# Editing a nanobody against a FeoA-like domain

The starting design is a 121-residue nanobody, modelled with all three of its binding loops (CDRs) against a ferrous iron transporter FeoA-like domain-containing protein from Pseudomonadota. Every structure and binding outcome here comes from computation, and none has been measured.

Target sequence: MPDPSSTTNLLKLQNGRSGRIASIEGGKQMVRRMLSLGLRVGTVINMLNHRGNSVVIQNKGTRVALGPGIAEKLLIEPLEN

Starting nanobody: QVQLQESGGGLVQAGGSLRLSCTYSGQTSSINAMGWFRQAPGKERETVATIFSRSGSTQYADAVKGRFTISRDNAKDTVYLEMNSLKPEDTAVYYCASYISSEDADNIRNWGQGTQVTVSS

Computed backbone of the complex, before any changes:
Amino acid sequence: MPDPSSTTNLLKLQNGRSGRIASIEGGKQMVRRMLSLGLRVGTVINMLNHRGNSVVIQNKGTRVALGPGIAEKLLIEPLEN
Amino acid sequence: QVQLQESGGGLVQAGGSLRLSCTYSGQTSSINAMGWFRQAPGKERETVATIFSRSGSTQYADAVKGRFTISRDNAKDTVYLEMNSLKPEDTAVYYCASYISSEDADNIRNWGQGTQVTVSS
Repeated sequence: MPDPSSTTNLLKLQNGRSGRIASIEGGKQMVRRMLSLGLRVGTVINMLNHRGNSVVIQNKGTRVALGPGIAEKLLIEPLEN
Repeated sequence: QVQLQESGGGLVQAGGSLRLSCTYSGQTSSINAMGWFRQAPGKERETVATIFSRSGSTQYADAVKGRFTISRDNAKDTVYLEMNSLKPEDTAVYYCASYISSEDADNIRNWGQGTQVTVSS
């Protein structure tokens, strides 16, 4: 039974799932900030944890913590593991 | 830079079906995903379905899973929402949206003008 997510932003990606960044909201400043963290459209990340309203993701060998205001601005295409 | 036009709304009885269309034009190569949203009177606009350009994969709101299908025909520059087993609670204005490339993201999500769907008992 397929059970896709009811939303596609990073905040809603379940722990243990992988996703590809499909879009980044927030203008050029946000895009540049994400790029400095190694995150851009096309980047595949793994959801490690939700900590309260924040998330911790893994980008290759690096763990990145993102607040909910940032995480909700990342459109994520969920992937099969 | 992307223009969207919804069509196909109307009045339908509960249990019925309807297909919405959304034509898109402009800088369409920058579209990373297309989606349908809906807004009932007095409520916030909510996500219904999303289709991703890279893979064609789809996502649905829980309330519509198994009843609605999003699809995309690139030859016609059109995204569809097939709505089956319609319920009165599906009554809303339905909006098409496009998600644009994030690298120049001044306008990351474009909206159409909406099409009314009314489901009567």

Residues are numbered sequentially along each chain, without an antibody numbering scheme. In CDR1, N32 hydrogen-bonds to the backbone of target A22. In CDR2, F52 lies against the target's strands, while S55 and S57 hydrogen-bond to target E77. In CDR3, Y99 rests on target L75, the I100 backbone hydrogen-bonds to target S23, and R109 forms a salt bridge with target E25.

## N32K

Binder N32 touches target A22 and bonds to its backbone. What happens with a lysine there?

The variant ranks far worse than the start, and no reliable pose emerges. A long, charged side chain probably fits poorly so close to the strand.

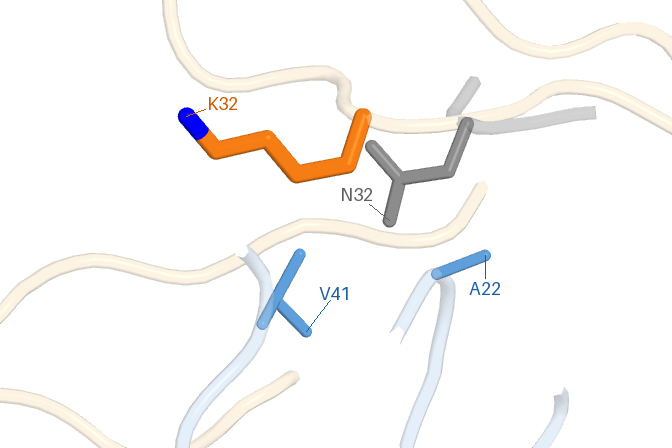
N32K is shown near target A22 and V41, with the old side chain gray, the new one orange and target residues blue. Dashes in these pictures mark polar contacts in a single prediction; some don't hold up in repeat predictions, and the text doesn't count them.

## I108R

Binder I108, in CDR3, makes no lasting contact with the target. Does arginine change anything?

It ranks better, and this variant becomes the best design so far. R108 makes no lasting contact either, so the contacts leave the gain unexplained.

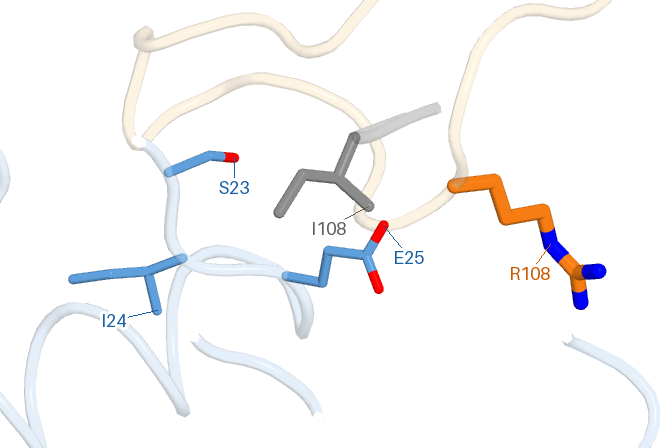
I108R is shown with target S23, I24 and E25.

## R109W

In the best design so far, binder R109 lies against target E25 and forms salt bridges with it and target D3. Can tryptophan take its place?

The edit is predicted to be very harmful, and the nanobody has no dependable placement. A bulky, neutral ring cannot pair with acidic side chains, which is the likely cause.

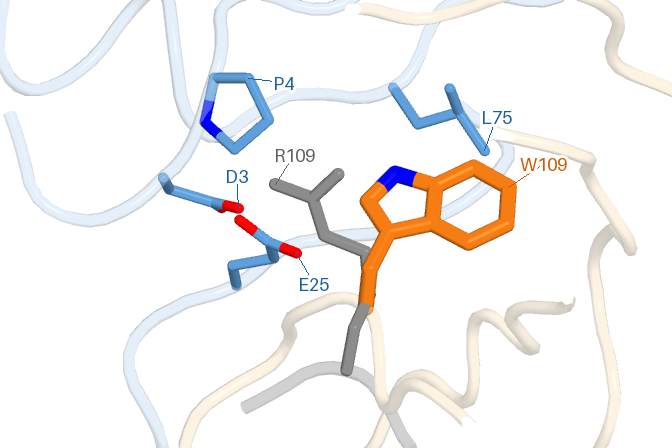
R109W is shown with target D3, P4, E25 and L75.

## N107R

Binder N107 only grazes target E25, G26 and G27. How does arginine fare here?

This variant scores below the best design so far. R107 finds no stable partner, and binder I100 loses its backbone hydrogen bond to target S23. The longer side chain may unsettle CDR3.

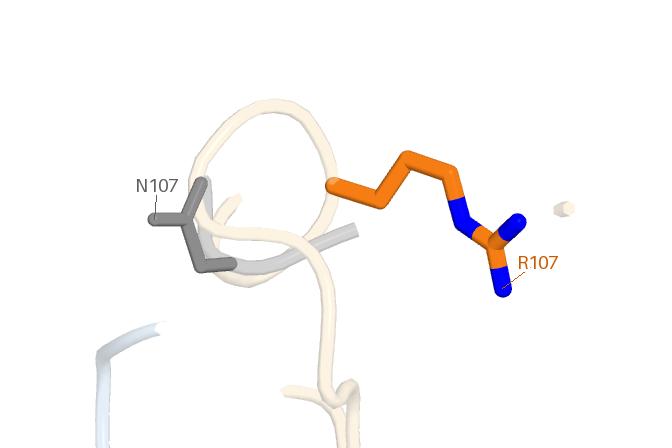
N107R is shown with no target residue near enough to draw.

## R109F

Can phenylalanine, a smaller aromatic, replace binder R109 and its salt bridges to target D3 and E25?

The variant is expected to be a much weaker binder, and its pose is uncertain. Reducing ring size is no remedy, which points to the missing charge.

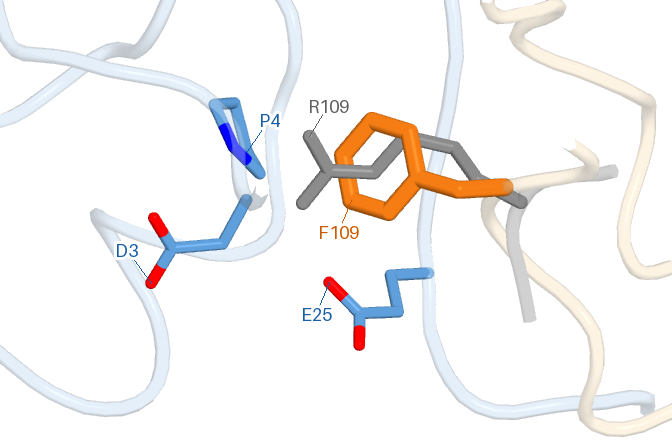
R109F is shown with target D3, P4 and E25.

## Y99D

Binder Y99 rests against target S23 and L75. What does aspartate do in its place?

It ranks far worse, with no convincing pose. Aspartate probably offers too little nonpolar surface to cover the leucine, and it brings negative charge near target E25.

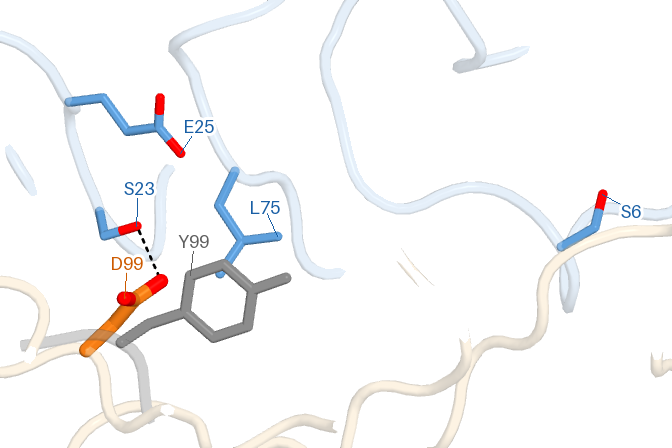
Y99D is shown with target S6, S23, E25 and L75.

## A33L

Binder A33, in CDR1, just brushes target L75. What if it grows into leucine?

The variant scores far below the best design so far and cannot be placed reliably. Pairing leucines sounds attractive, but there may be room here only for a small side chain.

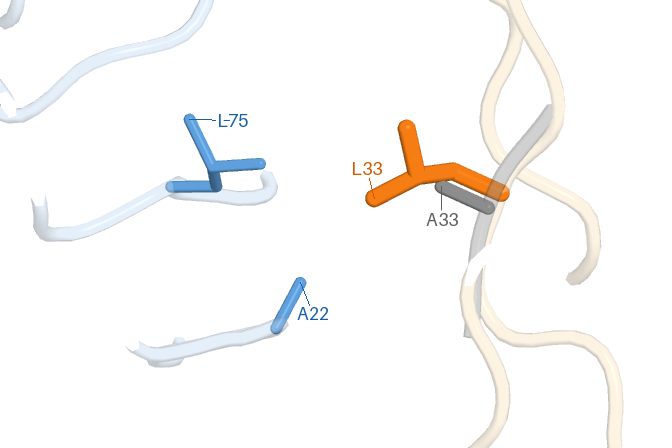
A33L is shown with target A22 and L75.

## E103T

Binder E103 leans on V31 in the target's helix. Does a switch to threonine matter?

The edit is predicted to be harmless but brings no clear gain, so it is not kept. T103 has no consistent contact, while binder N107 gains a backbone-to-backbone hydrogen bond with target G26. The V31 contact seems dispensable, or the new bond offsets its loss.

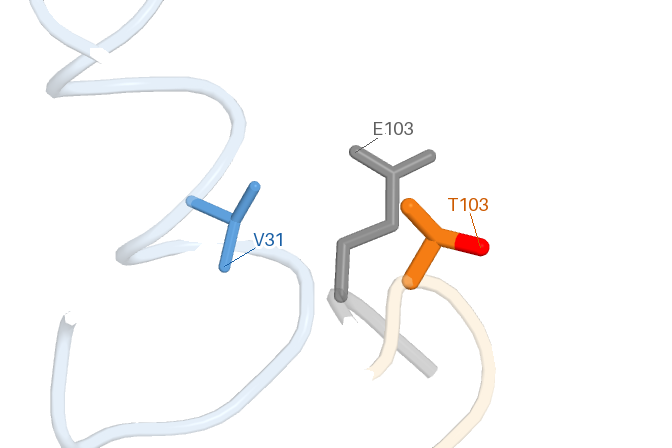
E103T is shown with target V31.

## F52P/N107R

Binder F52 sits against target T8, A22, L75, I76, E77 and P78, while binder N107 skims target E25 through G27. How do proline and arginine fare together?

The pair ranks far worse and yields no trustworthy pose. N107R alone cost less, so removing the broad F52 ring or constraining CDR2 with proline probably adds damage, though F52P is not tested alone.

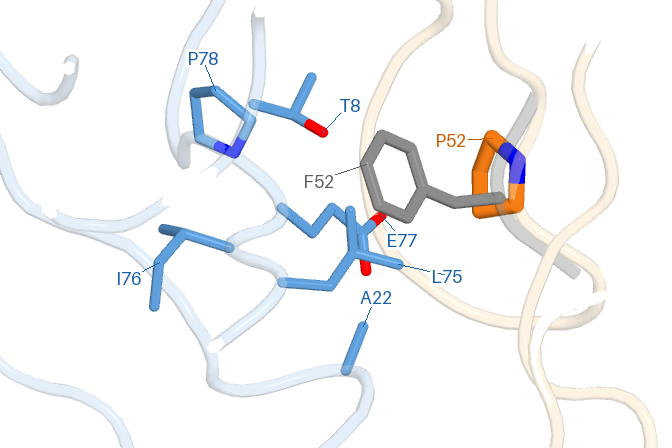
F52P is shown with target T8, A22, L75, I76, E77 and P78.

## N32S

Binder N32 meets target A22 through packing and a hydrogen bond to its backbone. What does serine do there?

The edit is predicted to be helpful and joins I108R in the best design so far. S32 keeps the same contacts. Considering lysine's result too, a short polar side chain seems to fit this spot most easily.

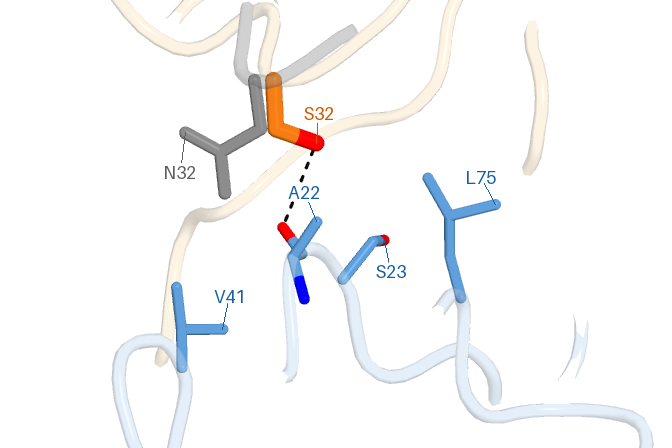
N32S is shown with target A22, S23, V41 and L75.

## D106F

Binder D106 makes only glancing contact with target G27. What comes of putting phenylalanine there?

The variant ranks far worse. F106 does settle against target G26 and G27, but binder F37 and R45 lose contact with target P4, and binder T47 loses its hydrogen bond to the target S5 backbone. The ring may gain local contact by shifting the wider fit.

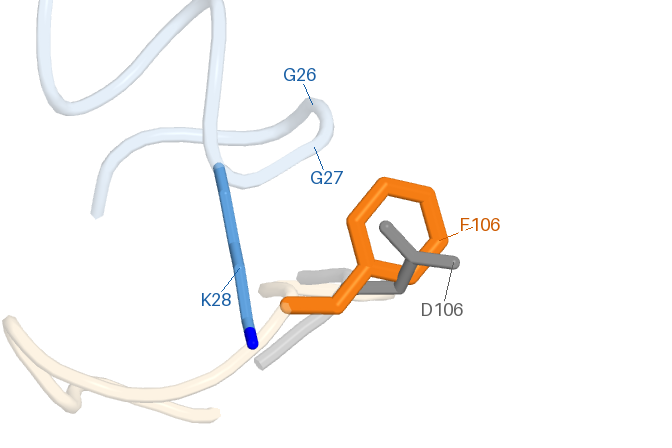
D106F is shown with target G26, G27 and K28.

## Y99G

Binder Y99 covers target L75. Can glycine, with no side chain, serve instead?

A much weaker binder is expected, and no pose is well supported. Since glycine adds no charge, losing the ring is the simplest explanation for both Y99 results.

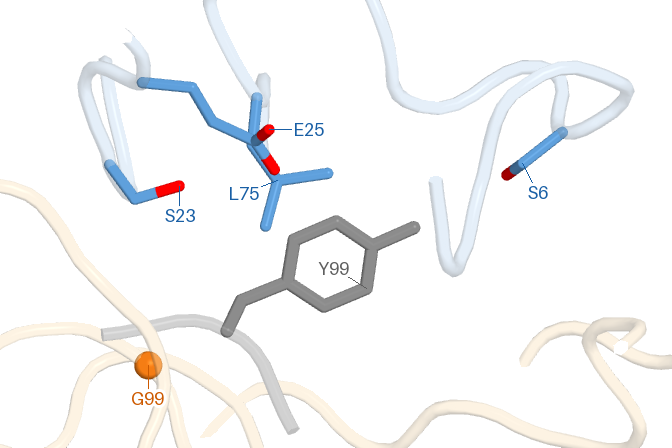
Y99G is shown with target S6, S23, E25 and L75.

## R109Y

Binder R109 now holds target E25 through packing, a salt bridge and a backbone hydrogen bond. Can tyrosine, with its hydroxyl, stand in?

It scores far below the best design so far. Y109 hardly reaches E25. Binder T47 and F52 lose contact with target S6 and P78, respectively, and binder R54 loses a salt bridge to target E77. Every aromatic tried here fares badly, suggesting that arginine's charge and reach anchor the pose.

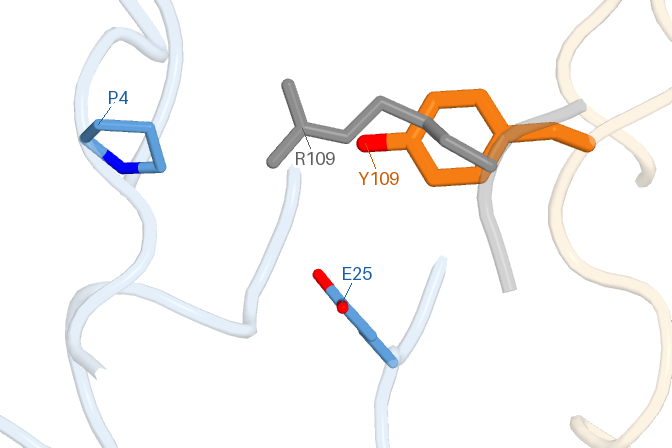
R109Y is shown with target P4 and E25.

## N107F

Binder N107 now hydrogen-bonds to the backbone of target I24 and, through its own backbone, to that of target G26. How does phenylalanine compare?

The edit is predicted to be harmful. F107 rests on target E25 without those bonds, while binder R109 stops packing against E25 and binder R45 leaves target P4. As with arginine, a large side chain appears ill suited to this stretch of backbone.

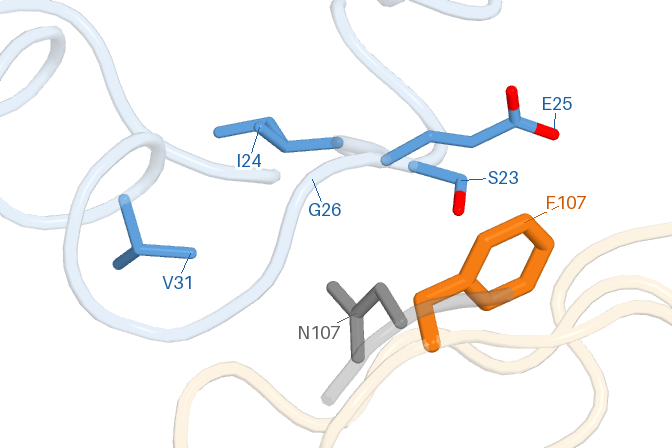
N107F is shown with target S23, I24, E25, G26 and V31.

## D104H

Binder D104 lightly touches target K28. Does histidine make a difference?

The variant ranks about level and is not carried forward. H104 touches K28 just as lightly. Binder S32 stops packing on target A22, and binder F37 and R45 on target P4, so those contacts alone seem to count for little.

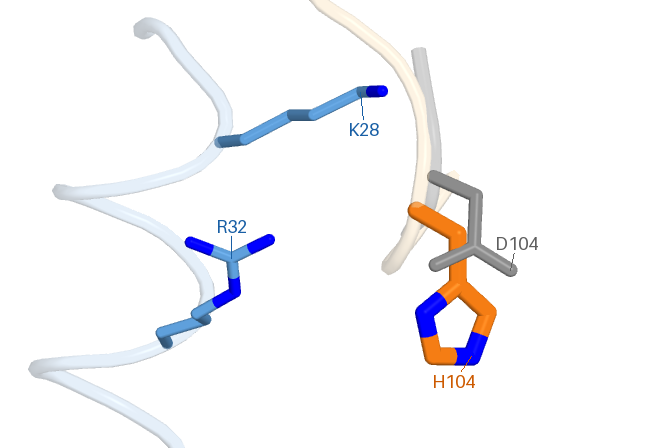
D104H is shown with target K28 and R32.

## S101Y/A105G

Binder S101 sits against target V41, and binder A105 grazes target G27 and K28. What do tyrosine and glycine do together?

The pair ranks better, and both edits are kept. Y101 spreads over target S23, I24 and V41, G105 skims target G26 through K28, and binder S32 no longer packs on target A22. The ring may cover more nonpolar surface and glycine may ease the loop's turn, but neither edit is tested separately.

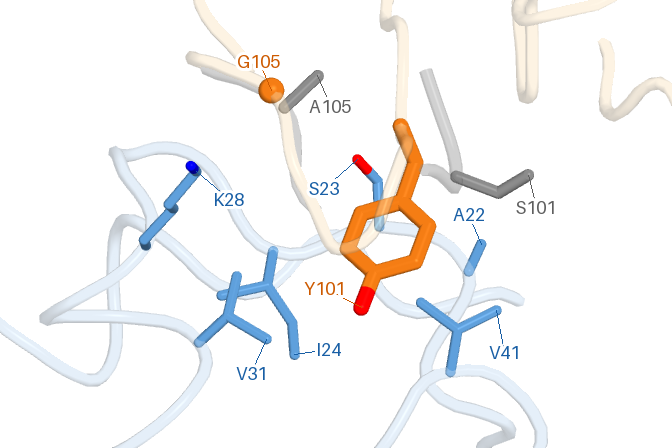
S101Y/A105G is shown with target A22, S23, I24, K28, V31 and V41.

## What the target asks of a binder

The best design overall carries N32S/S101Y/A105G/I108R. It ranks far better than the start, and its interface is predicted with confidence.

Final nanobody: QVQLQESGGGLVQAGGSLRLSCTYSGQTSSISAMGWFRQAPGKERETVATIFSRSGSTQYADAVKGRFTISRDNAKDTVYLEMNSLKPEDTAVYYCASYIYSEDGDNRRNWGQGTQVTVSS

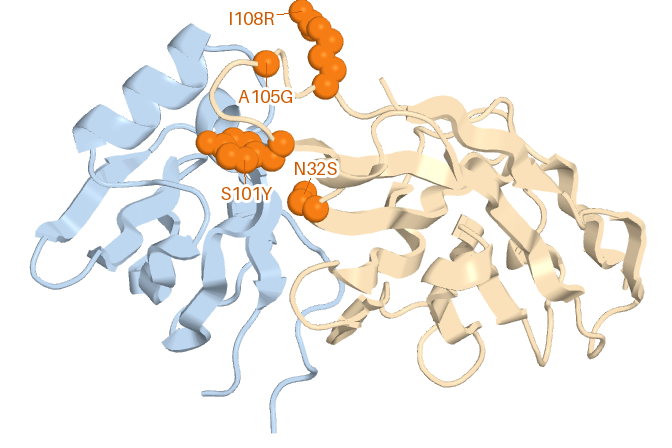
The final complex has the target in pale blue, the binder in pale orange and the changed side chains as orange spheres.

The predictions favor binder aromatics against the target's strands: Y99 on target L75, and F52 across target A22 and L75 through P78. They favor binder R109 paired with target E25, and a compact, polar N107 along the target backbone at I24 and G26. Binder S55 and S57 still hydrogen-bond to target E77, though neither is tested by an edit.

They also favor serine at binder position 32, arginine at 108 for reasons the contacts do not reveal, and Y101 together with G105. Binder positions 103 and 104 tolerate the edits tried. The changes to avoid, according to these predictions, are added bulk at binder positions 32, 33, 106 and 107, removal of the ring at 99 or probably 52, and an aromatic in place of R109.